The starting design is a helical minibinder of 64 residues that sits against a patch of helices and loops on its target, a phage protein.

Starting design: MEPIDFIYEIYDQGKIDMPEYYLEVAERFKNMTPEEQEAFVEEEFDDDEDAQDFVRGLIKLVNQ

Target: MNEKFWLVLQYPLKSVKGNQRDEWLKNKVMEYLNISLSDAELGYVDGFDMGKCVSDPYKYVLNIFCVITDEQRSIALIKRVLREHRLDYTRIKIATMPFEDGETYTLKYTYKKGVTDFSL

Structure prediction before any mutation:
């Protein structure tokens, strides 16, 4: 059974749109993840947004959205791809929810220990 | 010292990530005036003194 999930890979930003470095990061992450998820038959990158964090209007985030199957394998692949391409992997959160009938994202991975909350 | 050697040295020390981004920045600097280079540093790394210092070091290497 190949249950589908929404997955979000989240980066912190210092402003509502970030800077050119953040834009470069977004484009590379989306490109490499889309290729790698597709090649592994795990999913694809759906899109992104940037802006104020829903739960904290003083924080800004980049959200990269994927549609995936197999949460565990997809998360492991994402972490590996970021490291292999020397991309930012130390400031990430990864959260998922069921593709059908999902209402709330559940935090599945954070590089920084002690983090227990997640909000778009 | 070449820009690429400097970038990867600082990356290997764990002080920056995404060395390929800074390689692209170094190429862009070759076609900028000193005034444009400094404006880029101030606009892109506002409030990030460590990043500004690193990128200014890169400018010195590109302009030599």
């Amino acid at each position: 059974m190949n249950e589908k999930f929404w997955l979000v890979l989240q980066y912190p930003l210092k402003s509502v749109k970030g800077n050119q470095r953040d834009e470069w990061l977004k484009n590379k992450v989306m490109e490499y993840l889309n290729i790698s998820l597709s090649d592994a038959e795990l999913g694809y990158v759906d899109g992104f947004d940037m802006g104020k964090c829903v739960s904290d209007p003083y924080k800004y985030v980049l959200n990269i959205f994927c549609v995936i199957t197999d949460e565990q394998r997809s998360i492991a692949l994402i972490k590996r791809v970021l490291r292999e391409h020397r991309l930012d992997y130390t400031r990430i959160k990864i959260a998922t929810m069921p593709f059908e009938d999902g209402e709330t994202y559940t935090l599945k991975y954070t590089y920084k220990k002690g983090v227990t909350d997640f909000s778009l | 010292m070449e820009p690429i050697d400097f970038i990867y040295e600082i990356y290997d020390q764990g002080k920056i990530d995404m060395p390929e981004y800074y390689l692209e920045v170094a190429e862009r600097f070759k076609n900028m005036t000193p005034e444009e280079q400094e404006a880029f540093v101030e606009e892109e790394f506002d409030d990030d003194e460590d990043a500004q210092d690193f990128v200014r070091g890169l400018i010195k290497l590109v302009n030599q």

From a loop, binder Met18 nestles among target Arg21, Trp24, Leu25 and Leu87, and its backbone hydrogen-bonds to that of target Arg86. Binder Asp17 forms a salt bridge with target Arg21 but lies near the like-charged target Asp88. Binder Tyr11 and Pro19 rest against target Arg86, which also forms a salt bridge with binder Glu20.

Along the binder's second helix, Glu20, Tyr21 and Glu24 gather around target Trp24, and binder Arg28 hydrogen-bonds to target Gln20. From the third helix, binder Glu44 meets target Asn19 and Gln20.

All structures and binding effects here come from computation, not experiment. Each mutation is made on the running best and compared with it.

## Round 1: Phe40

What happens when binder Phe40, in the third helix, is mutated to Lys?

Prediction: The mutation is predicted to be neutral. Phenylalanine only grazes target Gln20, whereas lysine hydrogen-bonds to it, and binder Glu44 gains a hydrogen bond to the backbone of target Arg21. These bonds may do little more than replace bonds to water. The starting design remains the running best.

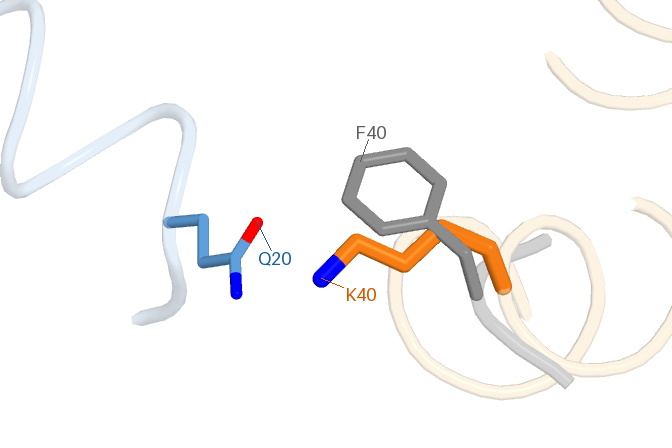
Binder Phe40 to Lys, with the old side chain in gray, the new one in orange and target Gln20 in blue. Only one of the repeated predictions is pictured each time, with dashes for its possible hydrogen bonds; some don't hold up in repeat predictions, and the text doesn't count them.

## Round 2: Asp48

How does Asp48 to Leu, in a binder loop, affect binding?

Prediction: Predicted binding is essentially unchanged. Both side chains merely brush target Lys14, which suggests that the position is too peripheral for this swap of charge for hydrocarbon to matter. Asp48 stays.

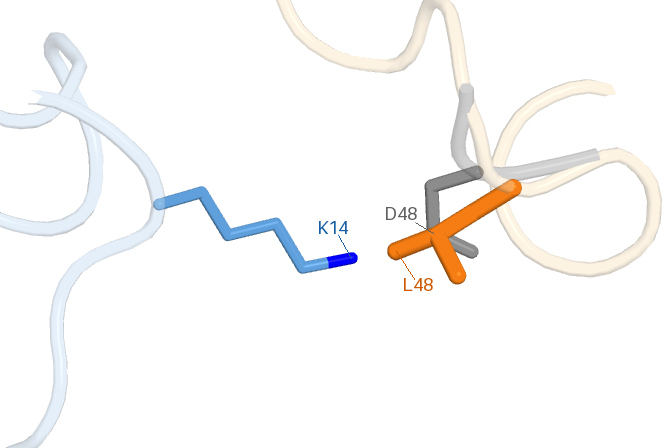
Binder Asp48 to Leu, with target Lys14.

## Round 3: Glu24

What is the effect of Glu24 to Leu in the binder's second helix?

Prediction: It is predicted to be very harmful and is dropped. Glutamate lies against target Trp24 and hydrogen-bonds to it; with leucine, no reliable bound arrangement emerges. Leucine could cover an aromatic ring but cannot accept a hydrogen bond with its side chain, so the polar interaction may be important.

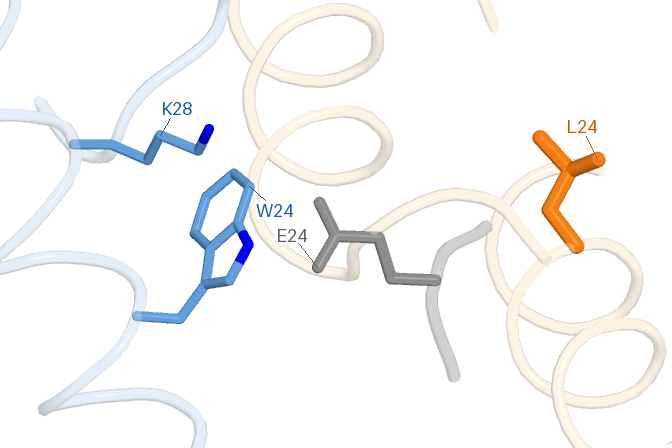
Binder Glu24 to Leu, laid onto the earlier design's pose, with target Trp24 and Lys28.

## Round 4: Met18

How does the design respond to Met18 to Asn, in the loop before the binder's second helix?

Prediction: Predicted binding is sharply reduced, so Met18 stays. Methionine fits among target Arg21, Trp24, Leu25 and Leu87, while the asparagine variant cannot be placed with confidence. A short, polar amide probably fills this largely nonpolar pocket poorly.

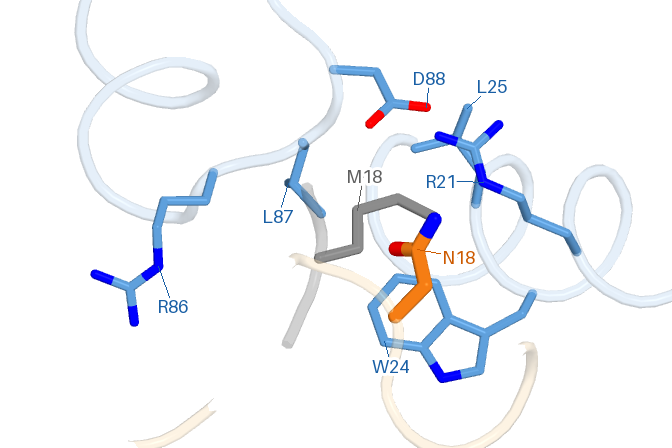
Binder Met18 to Asn, with target Arg21, Trp24, Leu25 and Leu87 among the residues shown.

## Round 5: Arg28

What follows from Arg28 to Pro in the binder's second helix?

Prediction: This is predicted to impair binding and is not kept. Arginine hydrogen-bonds to target Gln20, and with proline the binder's placement becomes uncertain. Proline cannot donate that bond and also lacks the backbone NH that a helix uses, so either loss could contribute.

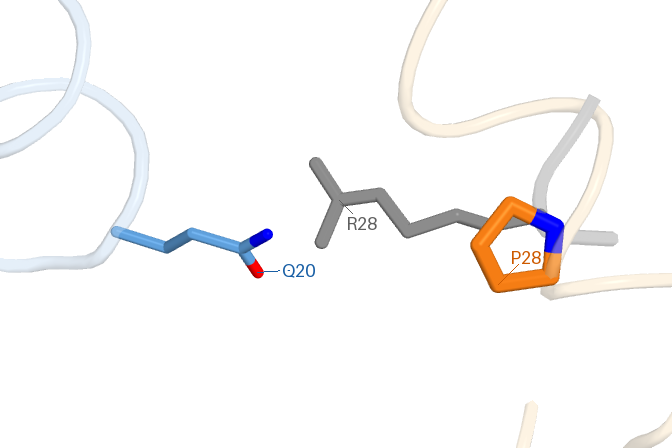
Binder Arg28 to Pro, with target Gln20.

## Round 6: Glu24

What does reversing a charge, with binder Glu24 to Lys, do?

Prediction: The reversal is predicted to be deleterious, and Glu24 stays. The contact with target Trp24 gives way to a poorly defined complex. Lysine is long and polar, but like leucine it has no side-chain acceptor for the tryptophan's ring NH, a plausible common cause.

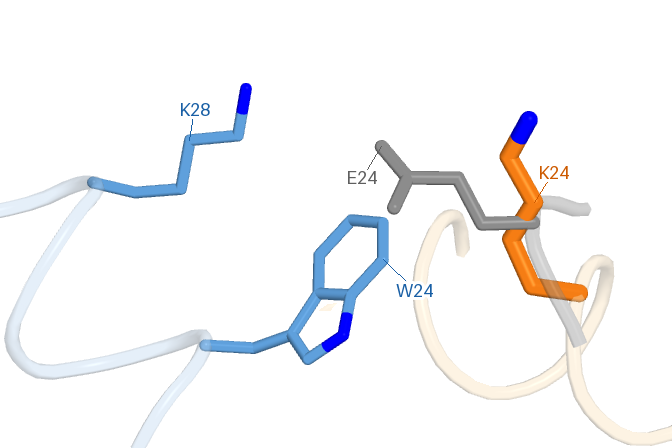
Binder Glu24 to Lys, with target Trp24 and Lys28.

## Round 7: Glu20

How does Glu20 to Ala, early in the binder's second helix, fare?

Prediction: It is predicted to be harmless, though it brings no gain and is not kept. Alanine still touches target Trp24. The salt bridge to target Arg86 disappears, as does binder Met18's backbone hydrogen bond to that residue, so neither seems essential in this design.

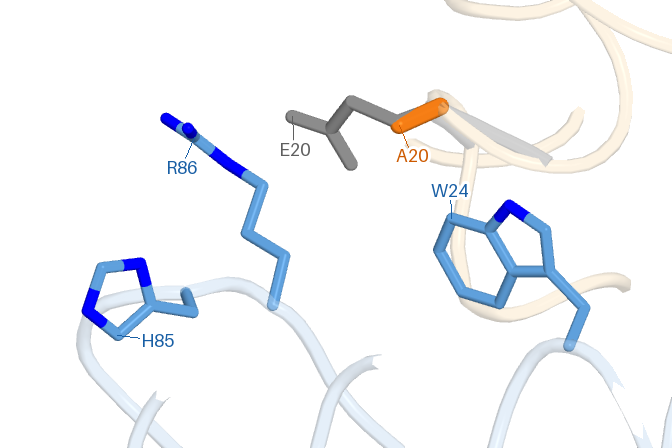
Binder Glu20 to Ala, with target Trp24, His85 and Arg86.

## Round 8: Arg28

What happens when binder Arg28 is mutated to Gln?

Prediction: The mutation is predicted to boost binding greatly, and Gln28 joins the running best. Glutamine preserves the hydrogen bond to target Gln20, which now also hydrogen-bonds to binder Tyr21 and lies against binder Phe40. A shorter, uncharged side chain that, unlike proline, suits a helix may let these neighbors close in.

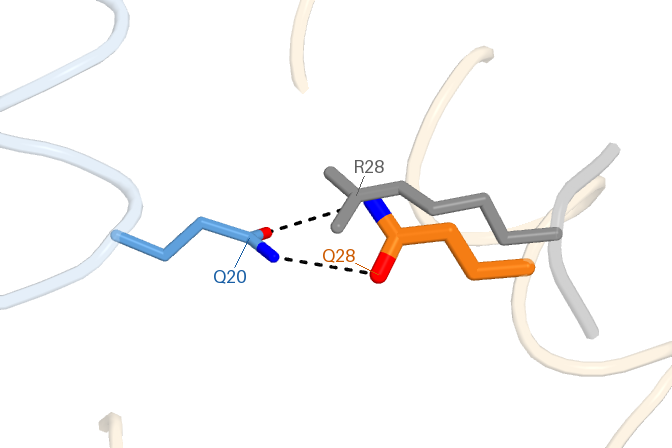
Binder Arg28 to Gln, with target Gln20.

## Round 9: Tyr22

What is the effect of Tyr22 to Glu in the binder's second helix?

Prediction: It is predicted to diminish binding severely and is discarded. Tyrosine makes only glancing contact with target Arg21, yet the glutamate variant has no dependable fit. So light a contact does not explain the loss; the ring may support the binder's own fold.

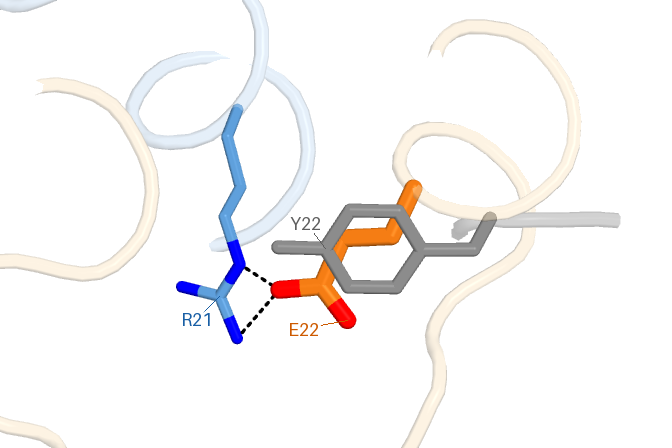
Binder Tyr22 to Glu, with target Arg21.

## Round 10: Phe40

With Gln28 in the binder, how does Phe40 to Glu fare?

Prediction: Predicted binding is greatly reduced, so Phe40 stays. Its ring now rests on target Gln20, which glutamate scarcely reaches. Binder Tyr21 also loses its hydrogen bond to target Gln20, binder Glu44 its backbone hydrogen bond to target Asn19, and binder Asp17 its packing against target Asp88. Lysine is tolerated in the starting design, so the cost may reflect the ring's newer role, or extra negative charge on an already acidic helix.

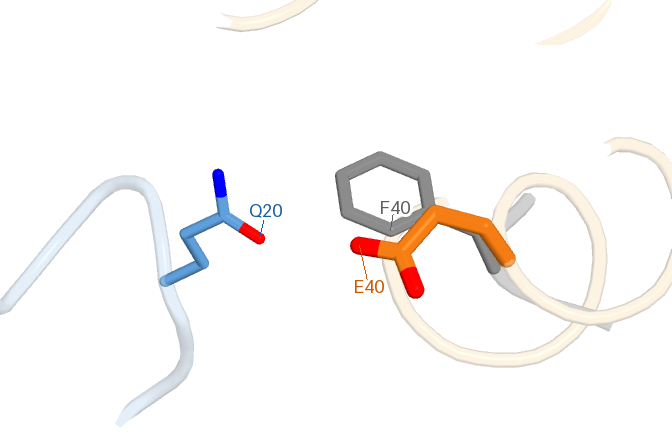
Binder Phe40 to Glu, with target Gln20.

## Round 11: Met18

What does binder Met18 to Gln do?

Prediction: This is predicted to be strongly deleterious and is not kept. Methionine sits in the pocket by target Leu25 and Leu87, but glutamine yields no convincing complex. Since the two are similar in length, the pocket seems to need nonpolar character as well as reach.

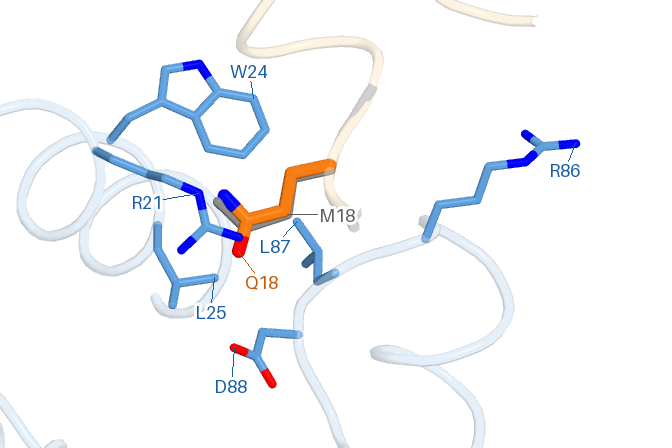
Binder Met18 to Gln, with target residues including Arg21, Trp24, Leu25 and Leu87.

## Round 12: Asp17

How does removing a charge from a binder loop, with Asp17 to Gln, affect binding?

Prediction: The mutation is predicted to be beneficial and is carried forward. Aspartate's salt bridge to target Arg21 goes, but so does its like-charge pairing with target Asp88; glutamine only skims the target from Arg86 to Thr90. Target Arg21 now hydrogen-bonds to binder Tyr22 and contacts binder Phe45. Target Lys14 trades a salt bridge with binder Asp48 for contact with binder Asp47. Less repulsion and the new contacts plausibly outweigh the lost bridges.

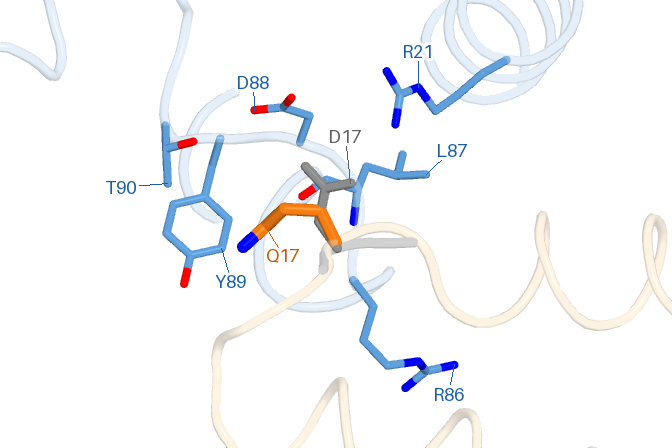
Binder Asp17 to Gln, with target Arg21 and Arg86 through Thr90.

## Round 13: Tyr21

What follows from Tyr21 to Ser in the binder's second helix?

Prediction: It is predicted to impair binding severely, and Tyr21 stays. Tyrosine spans target Gln20, Arg21 and Trp24 and hydrogen-bonds to the first of them. With serine, the bound position is uncertain. Serine retains a hydroxyl, but presumably lacks the reach and surface that the ring supplies.

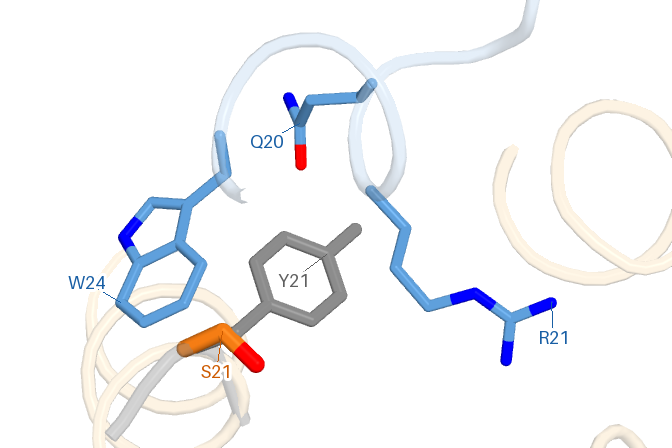
Binder Tyr21 to Ser, laid onto the earlier design's pose, with target Gln20, Arg21 and Trp24.

## Round 14: Asp46

What happens with Asp46 to Pro, in the loop after the binder's third helix?

Prediction: Predicted binding is improved, and Pro46 enters the running best. Neither residue has a lasting contact with the target, and binder Asp47 loses its contact with target Lys14, so the contacts do not explain the gain. Proline may stiffen the loop in a useful shape.

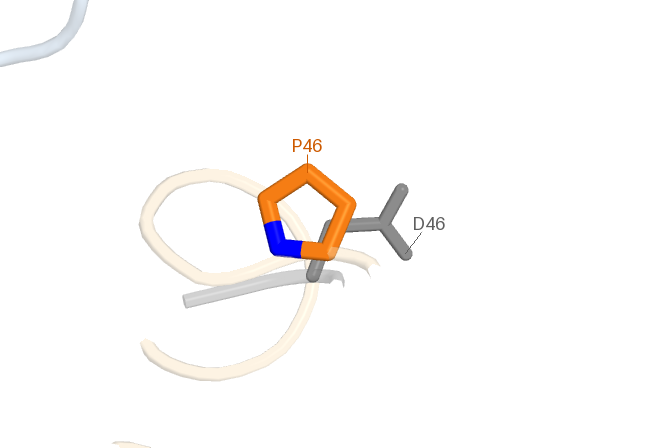
Binder Asp46 to Pro, with no target residue near enough to be drawn.

## Round 15: Met18

How does the running best respond to binder Met18 to Asp?

Prediction: Aspartate is predicted to be highly harmful and is rejected. Methionine by now touches target Asp88 as well as its original pocket, whereas the variant cannot be placed reliably. Burying a short, charged side chain beside another acid is probably costly.

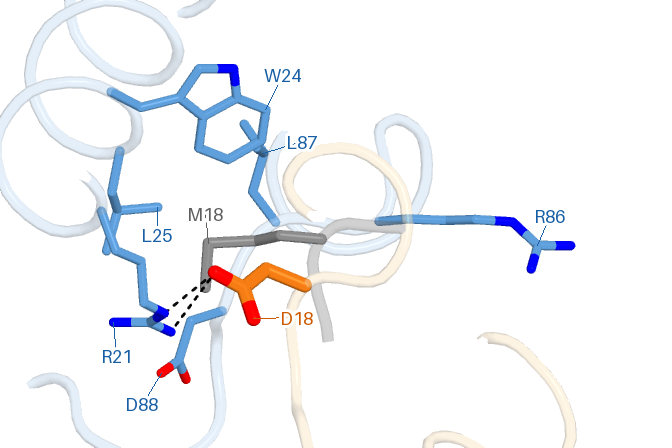
Binder Met18 to Asp, with target residues including Trp24, Leu25, Leu87 and Asp88.

## Round 16: Tyr11

What is the effect of Tyr11 to Met in the binder's first helix?

Prediction: The mutation is predicted to diminish binding, so Tyr11 stays. Both side chains lie against target Arg86, and binder Gln17 gains hydrogen bonds to target Thr90 and the backbone of target Tyr89. However, binder Met18 loses contact with target Asp88, and binder Glu20 its salt bridge to target Arg86. That bridge seems dispensable in round 7, so the cause is unclear; a flat ring may simply support arginine better.

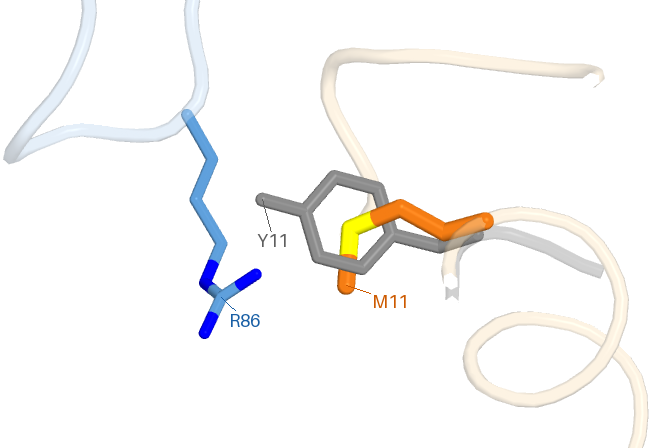
Binder Tyr11 to Met, with target Arg86.

## Round 17: Met18

Now that the binder carries Gln17 and Pro46, what does Met18 to Gln do?

Prediction: Predicted binding is reduced, and methionine is retained. This time glutamine takes a defined position against target Arg21, Trp24 and Asp88, but it lacks methionine's contacts with target Leu25 and Leu87 and the backbone hydrogen bond to target Arg86. Binder Phe45 also loses contact with target Arg21. The missing leucine contacts again suggest a need for a nonpolar side chain.

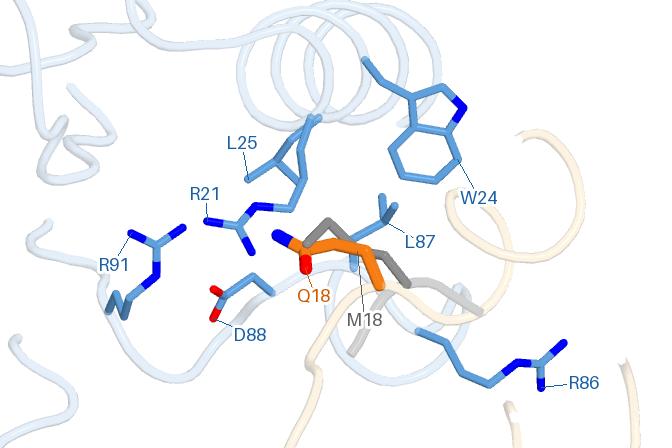
Binder Met18 to Gln, with target residues including Arg21, Trp24, Leu25, Leu87 and Asp88.

## Round 18: Glu24

How does binder Glu24 to Met fare?

Prediction: It is predicted to be severely deleterious and is dropped. Glutamate's hydrogen bond and packing with target Trp24 give way to an uncertain complex. Methionine has similar reach but is a poor hydrogen-bond acceptor, which fits the explanation suggested for leucine and lysine.

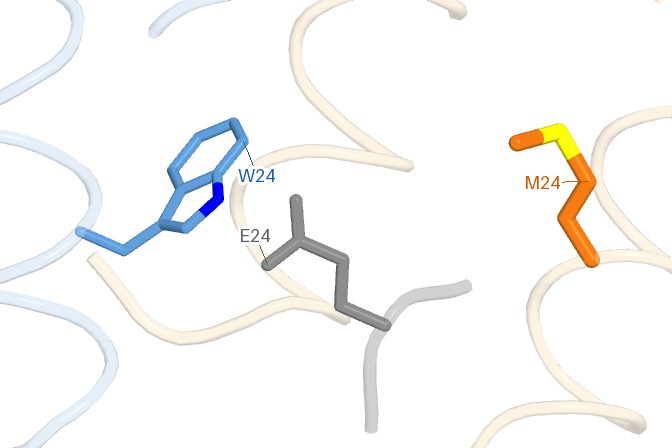
Binder Glu24 to Met, laid onto the earlier design's pose, with target Trp24.

## Round 19: Tyr22

What happens when binder Tyr22 is mutated to Phe?

Prediction: Removing the hydroxyl is predicted to impair binding, so Tyr22 stays. In the running best, tyrosine hydrogen-bonds to target Arg21, which phenylalanine only brushes. Together with the glutamate result, this suggests that both ring and hydroxyl are useful. Binder Met18 also loses its contact with target Asp88.

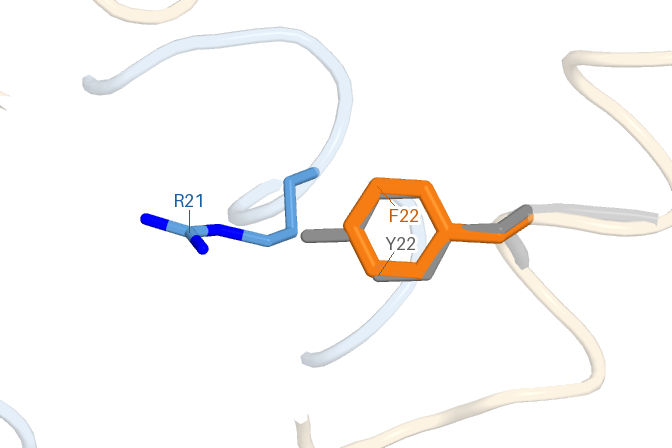
Binder Tyr22 to Phe, with target Arg21.

## The final design

The overall best combines Arg28 to Gln, Asp17 to Gln and Asp46 to Pro. Its predicted binding is greatly improved over the start, and its interface is modelled with confidence.

Final design: MEPIDFIYEIYDQGKIQMPEYYLEVAEQFKNMTPEEQEAFVEEEFPDDEDAQDFVRGLIKLVNQ

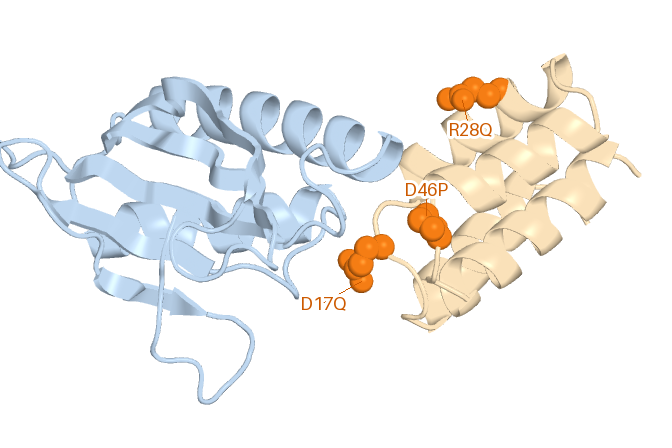
The whole final complex, with the target in pale blue, the binder in pale orange and the side chains that differ from the start as orange spheres.

## What this target wants

The predictions favor an interface built on binder Met18, Tyr21 and Glu24. Position 18 appears to need a long, nonpolar side chain that reaches target Leu25 and Leu87. Position 21 suits a tyrosine lying across target Gln20, Arg21 and Trp24, and position 24 a hydrogen-bond acceptor, here glutamate, for target Trp24.

Around this core, they favor aromatic binder residues: Tyr11 against target Arg86, Phe40 against target Gln20, and Tyr22 offering its hydroxyl to target Arg21. Neutral glutamine is preferred to the original charged residues at binder positions 17 and 28. The benefit of Gln28 may be indirect, since it is not among the final design's main contacts. Proline is favored at binder loop position 46, while positions 20 and 48 tolerate the mutations tried.

The predictions weigh against polar or charged side chains at binder position 18, a small one at 21, loss of the acceptor at 24, glutamate at 22 or 40, and proline within the helix at 28. They also caution against judging a mutation by added hydrogen bonds or lost salt bridges alone, and favor keeping the close fit around target Gln20, Arg21 and Trp24.